# Side-chain swaps in a minibinder against outer membrane protein porin

The target was outer membrane protein porin from Tanacetum cinerariifolium.

Target sequence, possibly a single domain: MKQQIILFEEDKRKFLAKNEFLEKVSSSVQKEYNDLLASNDVLRQRLETKFKFLKQDHSLEKMFDIIEKEYESNVSNIFITSSTFKTKNLELVKEMGDKVKRFDDEKMVFENKISKLENDLIQRVKDFDDVKTELSRRTDKFETYFTNLEKENALLK

Starting binder: MDIRSAARRIVGVFDDDNQAAIRPYAERRVRRLLRGDGDDEEDERDLRALLRPPFRAMRAELRRLLRQ

A model of the two together, with the target as the first chain:
Amino acid sequence: MKQQIILFEEDKRKFLAKNEFLEKVSSSVQKEYNDLLASNDVLRQRLETKFKFLKQDHSLEKMFDIIEKEYESNVSNIFITSSTFKTKNLELVKEMGDKVKRFDDEKMVFENKISKLENDLIQRVKDFDDVKTELSRRTDKFETYFTNLEKENALLK
Amino acid sequence: MDIRSAARRIVGVFDDDNQAAIRPYAERRVRRLLRGDGDDEEDERDLRALLRPPFRAMRAELRRLLRQ
Repeated sequence: MKQQIILFEEDKRKFLAKNEFLEKVSSSVQKEYNDLLASNDVLRQRLETKFKFLKQDHSLEKMFDIIEKEYESNVSNIFITSSTFKTKNLELVKEMGDKVKRFDDEKMVFENKISKLENDLIQRVKDFDDVKTELSRRTDKFETYFTNLEKENALLK
Repeated sequence: MDIRSAARRIVGVFDDDNQAAIRPYAERRVRRLLRGDGDDEEDERDLRALLRPPFRAMRAELRRLLRQ
């Protein structure tokens, strides 16, 4: 199996990990948005209840006070909800970053191994060519020697 | 107009405006999260800025309805 196939498989794993992370974050964000919409329904119902039980003799000032207090409560509740999801999502971001760094480090190790193997192969090809050249030289020398011996034998006749 | 009828109207104004404010806040926060550049103080200021107009609209409607 070629080392390029191994490197392609590492890139595939990194791509799949990034896609899984994006799906998890997208699902978390969608859930957060839906929870915020649901909290709006709860706040609307609370306002309806508080105003439903107001008596006709309640002052205008009290109604304004209720509105102001509900604003602060609404901001606080939405912020707490958003902060909880932010913390969870930041943990996912860190986990993905750690995985990506691990895959990049592993890829670099494989790239270095491939470079060393390529250099070794180049040297072995050179060594083989040197041996072929020397063998050819020795073969020629022996052929010359035997040719000369044949000439010497022909002259004793 | 009685108090109950006024209450229904001001709650309706709040509900519509508050729902409309939540979406842009959520989208902006997601962009900050993906860029890695957000802090809680900035998020809270943005939330307060986006949510105050619905409550101001509710208070303004209450004043209008109680004047008759």

All structures and effects described here were computed predictions, and none was confirmed by experiment.

## 1. F14L/V30F

Against the starting design, F14L/V30F won on predicted binding and was carried forward. The original binder could not be placed reliably. Now, on its first helix, L14 lay against target L43 and R44, and F30 against target V25 and V29. Better hydrophobic fit at either site may have settled the complex.

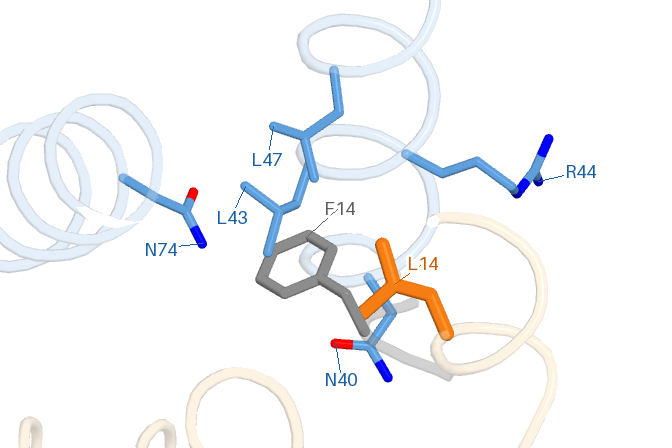
F14L near target L43, R44 and L47, with the old side chain gray, the new one orange and target residues blue. Throughout, dashed lines are the polar contacts of just the one model drawn; the description keeps to bonds found in a majority of the models.

## 2. Q19E/E44D

With Q19E/E44D, the binder was predicted to bind more tightly, and both swaps were kept. E19 retained target L37 and added a hydrogen bond to target Y33, whose hydroxyl suits a carboxylate partner. Binder R23 also bonded to that tyrosine. On the second helix, the shorter D44 preserved contact with target F79.

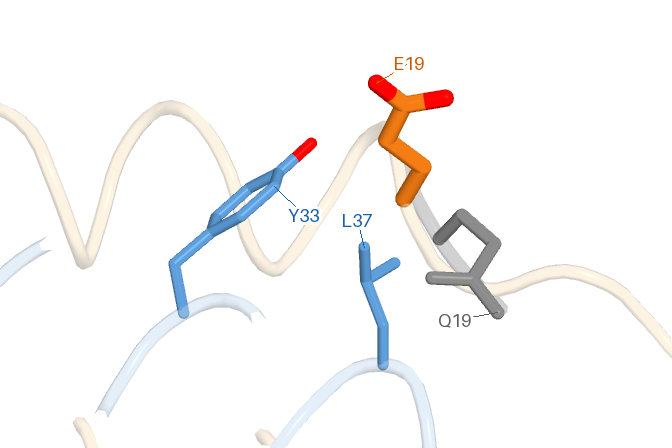
Q19E beside target Y33 and L37.

## 3. I3L/D37R

In modelled binding, the I3L/D37R variant was severely impaired, and it was dropped. L3 still met target L54 and M63 but lost isoleucine's packing and backbone hydrogen bond with target Q56. Binder loop position 37 had no lasting contact either way, which suggests, without proving, that position 3 mattered more.

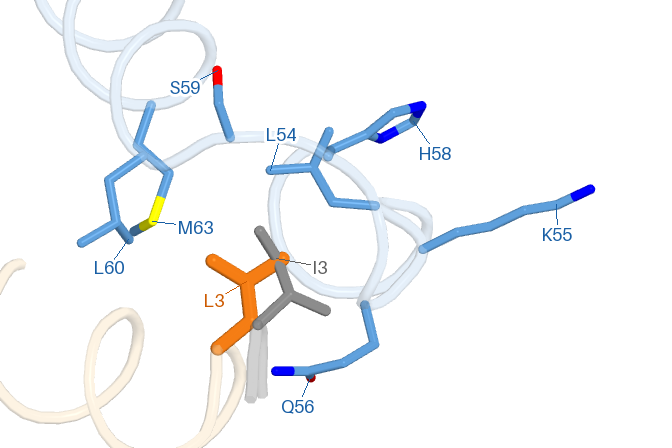
I3L among target L54, Q56 and M63.

## 4. A7L/L66I

Variant A7L/L66I showed a large loss in computed affinity and was discarded. L7 reached target M63 as well as F51, but binder A6 and I10 lost those respective partners, perhaps through crowding. I66 only grazed target L60 and E61, whereas leucine had rested against both and F64.

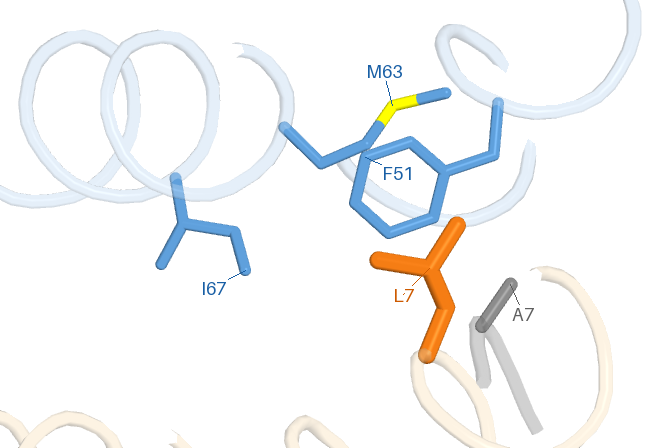
A7L with target F51, M63 and I67.

## 5. I3S/F55K

The binder bearing I3S/F55K was predicted to stick far worse than the best design so far and was set aside. S3 exchanged nonpolar packing for hydrogen bonds to the backbone of target H58 and L60. K55 formed salt bridges with target E68 and E72 but lost phenylalanine's contact with target I67. The polar gains apparently did not repay the lost packing.

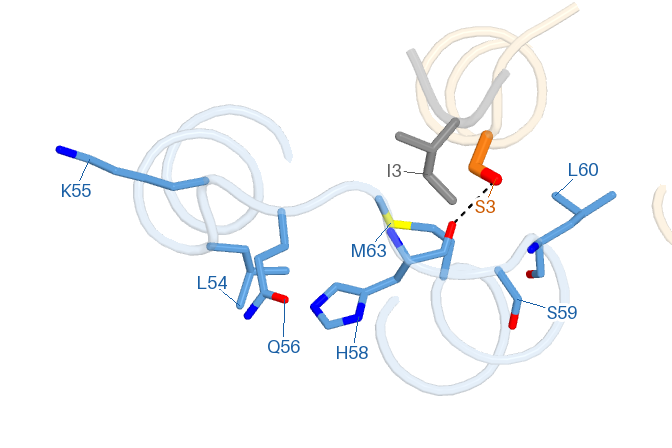
I3S beside target L54, H58, L60 and M63.

## 6. D2K/G38A

The D2K/G38A variant was expected to bind on par with the best design so far and was not adopted. Both swaps lay in binder loops. Position 2 skimmed target Q56 with either charge, and position 38 shifted a faint contact from target K86 to L90, suggesting that both sites were peripheral.

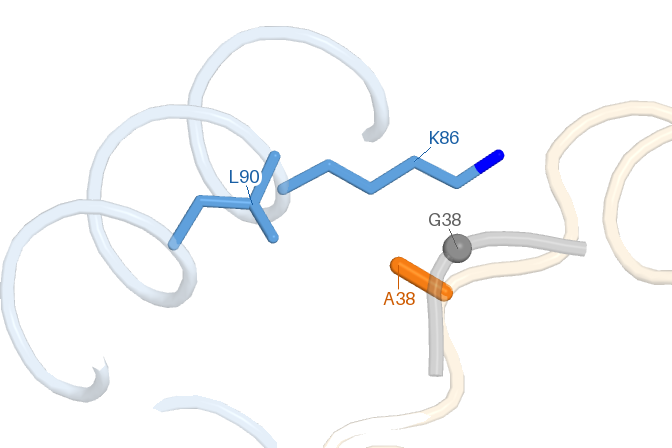
G38A near target K86 and L90.

## 7. E19Q/R29N/L51I

Against the best design so far, E19Q/R29N/L51I lost on predicted binding and was dropped. Q19 gave up the hydrogen bond to target Y33. The neutral N29 reduced a salt bridge with target E32 to a hydrogen bond and no longer reached target S82. I51 kept leucine's partners, target V75 and I78, so weaker polar pairing was a plausible cause.

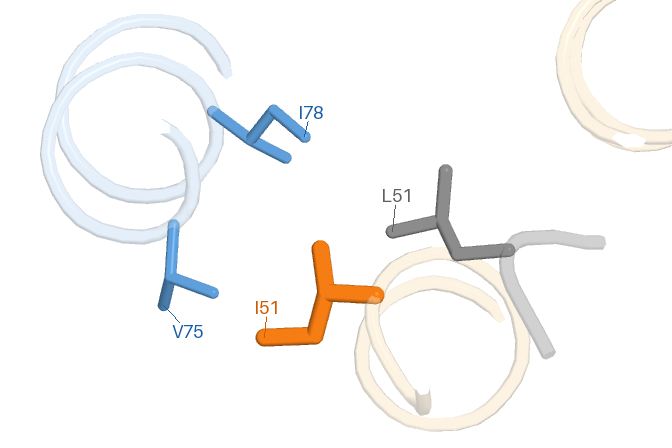
L51I with target V75 and I78, the old binder superimposed on the new pose.

## 8. D2V/L51I

With D2V/L51I, the binder was predicted to bind far more loosely and was rejected. D2 had only brushed target Q56, while L51 had nestled against target V75 and I78. The variant had no reliable placement, so no new contacts could explain the result.

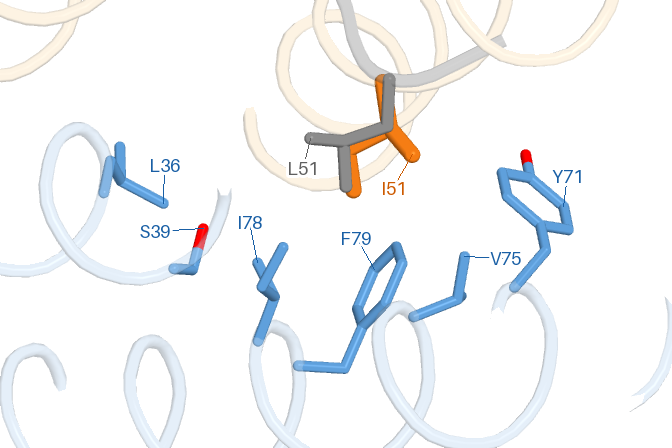
L51I amid target Y71, V75, I78 and F79.

## 9. D17N/G36F/P54Q

Computed binding of D17N/G36F/P54Q was greatly impaired, and the variant was discarded. In the binder loop, F36 gained packing against target F21, V93 and M96, while positions 17 and 54 still made little or no contact. Elsewhere, hydrogen bonds to target Q56 and Y33 vanished. Replacing a flexible glycine or a rigid proline may have shifted the helices.

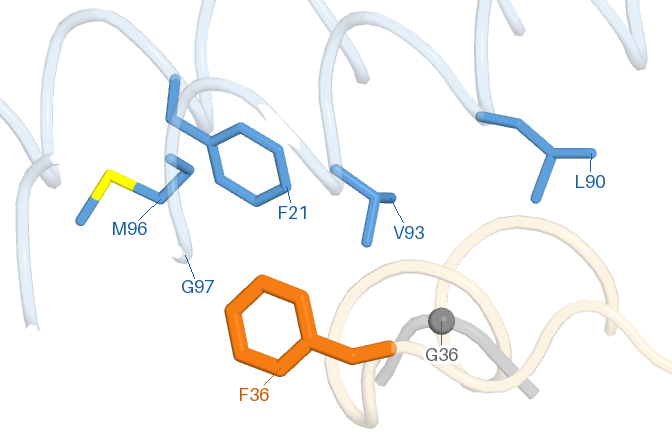
G36F near target F21, V93 and M96.

## 10. I3Y/A6Y

Variant I3Y/A6Y showed a large loss in predicted affinity and was not kept. Binder I3 and A6 had both leaned on target M63, and with the swaps no dependable binding arrangement emerged. Two tyrosines one helical turn apart were possibly too bulky here.

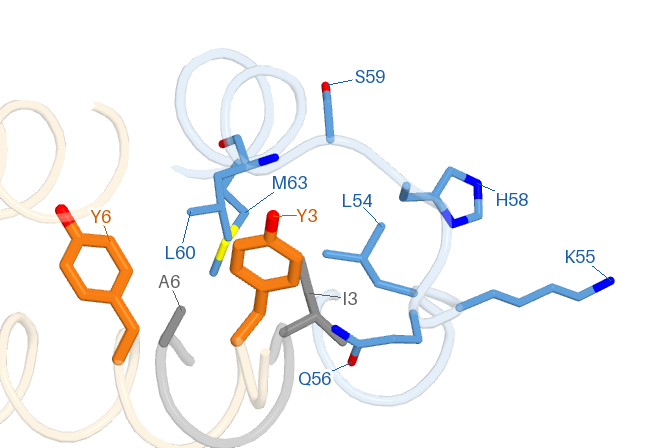
I3Y/A6Y overlaid on the earlier design's pose, with target L54, Q56 and M63.

## 11. L34V/D40P

The binder bearing L34V/D40P was modelled as sticking better than the best design so far and replaced it. V34 kept target L22 but released F21 and V25. P40 gave up aspartate's salt bridge with target K86, which binder D44 took over. These contacts did not readily explain the gain, although proline can favor the start of a helix.

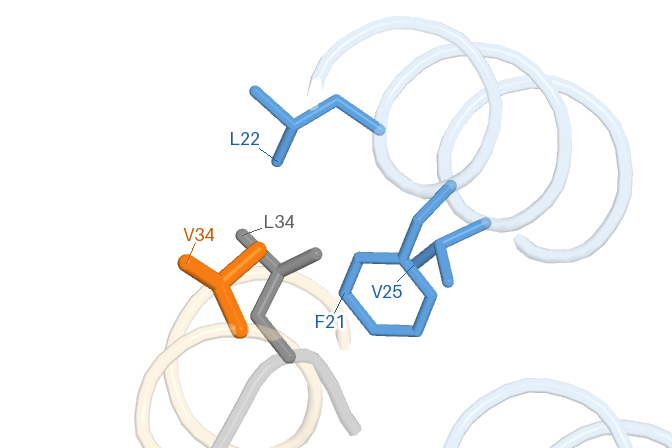
L34V beside target F21, L22 and V25.

## 12. D15G/L33N

The D15G/L33N variant was expected to bind much more weakly than the best design so far and was dropped. G15 made backbone hydrogen bonds to target N40 and R44, but the polar N33 lost target V25, and binder L14 lost target N40 and L43. Reduced hydrophobic contact, or a helix loosened by glycine, could have been responsible.

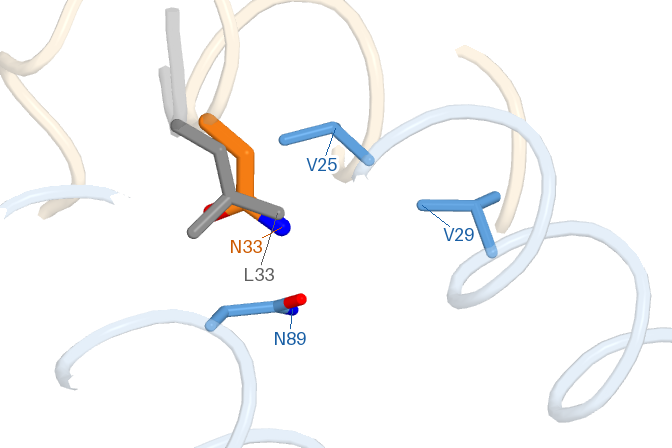
L33N with target V25, V29 and N89.

## 13. I3S/D15V/N18Q

Against the best design so far, I3S/D15V/N18Q won on predicted binding and was carried forward. S3 again bonded to the backbone of target H58 and L60, now also packing against L60. V15 and Q18 replaced marginal contacts with hydrogen bonds to target N40, valine using its backbone and also resting on target R44. Since I3S also appeared in variant 5, its value probably depended on the accompanying residues.

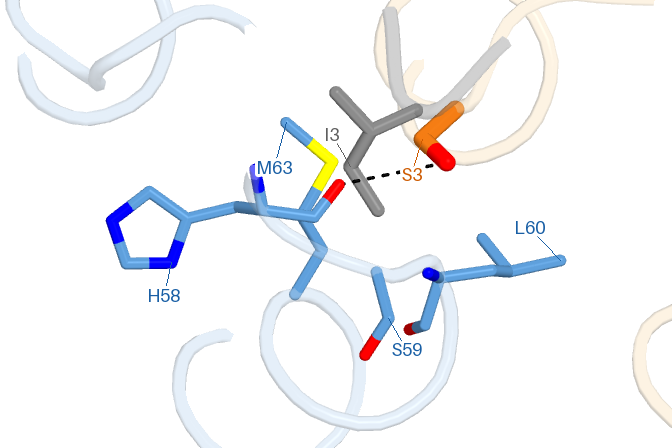
I3S near target H58 and L60, the old binder superimposed on the new pose.

## 14. I22F/L33S

With I22F/L33S, the binder was predicted to bind more loosely and was set aside. F22 added target N40 to its partners, but binder V15 lost its hydrogen bond to that residue. The small, polar S33 only brushed target V25 and N89, where leucine had packed. As in variant 12, position 33 seemed to need a hydrophobic side chain.

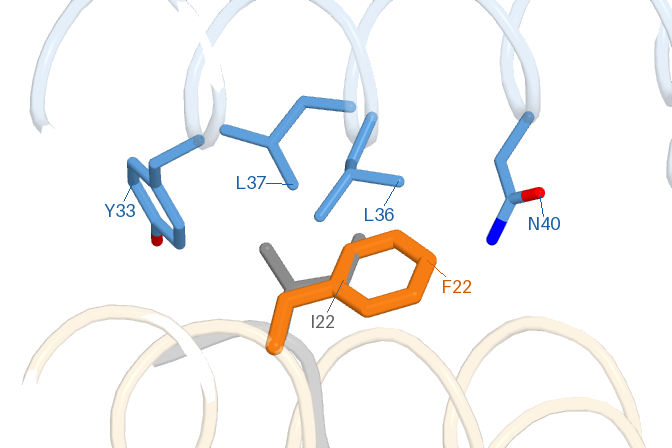
I22F among target Y33, L36, L37 and N40.

## 15. F55K/L62Y

In modelled binding, F55K/L62Y was essentially unchanged, and it was not adopted. K55 kept target Y71 and traded packing against target F64 and E68 for a salt bridge with E72. Y62 added target E61 to leucine's partners, L60 and F64. Gains and losses may have cancelled.

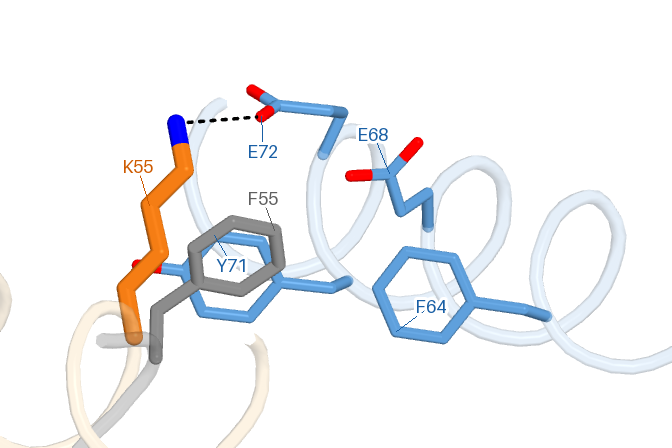
F55K with target F64, E68, Y71 and E72.

## 16. E42R/L62Y

Variant E42R/L62Y showed no appreciable change in predicted affinity and was not kept. Binder position 42 formed no persistent contact with either charge. Y62 again reached target E61, but binder F55 and L66 lost some packing, so the larger ring apparently offered no net benefit.

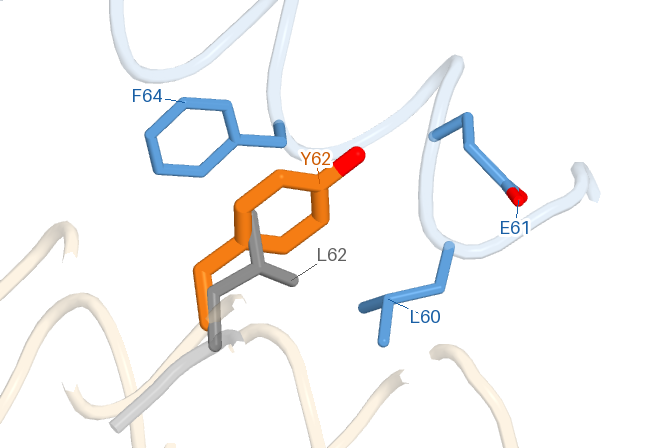
L62Y beside target L60, E61 and F64.

## The best design and what the predictions favored

Variant 13 was the best overall, with far better predicted binding than the start and a confidently modelled interface. It carried I3S/F14L/D15V/N18Q/Q19E/V30F/L34V/D40P/E44D.

Final binder: MDSRSAARRIVGVLVDDQEAAIRPYAERRFRRLVRGDGDPEEDDRDLRALLRPPFRAMRAELRRLLRQ

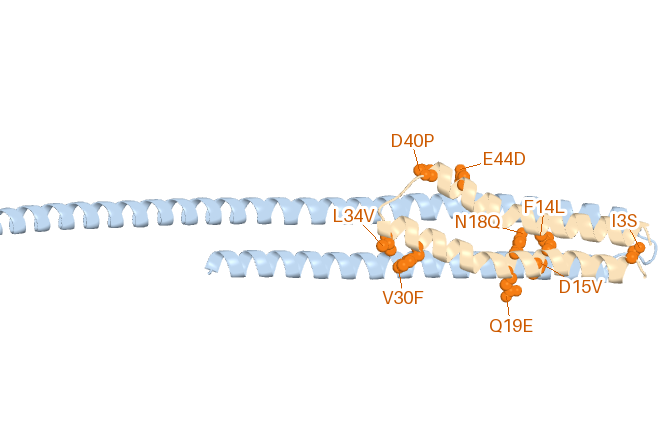
The final complex, with the target pale blue, the binder pale orange and side chains differing from the start as orange spheres.

No swap was tested alone, so preferences at single positions remain inferences. The predictions favored a long hydrophobic face across both binder helices. On the first, a small A7 and aliphatic I10, V11 and L14 covered target L47, F51, M63, I67 and Y71. Binder I22 met target Y33, L36 and L37, while aromatic F30 and aliphatic L33 and V34 covered target L22, V25 and V29. On the second helix, nonpolar L47, L51, F55, M58, L62 and L66 followed the target from F79 back to L60.

Favored polar contacts included hydrogen bonds from binder S3 and R4 to the target backbone between F51 and L60, and from binder Q18 and the V15 backbone to target N40. Binder R29, D44 and R59 supplied opposite charges for target E32, K86 and E68, respectively.

The predictions disfavored variants with added bulk at binder positions 3, 6, 7 or 36, leucine at 3, polar residues at 33, or isoleucine at 51 or 66. New contacts often failed to help when established ones were lost elsewhere.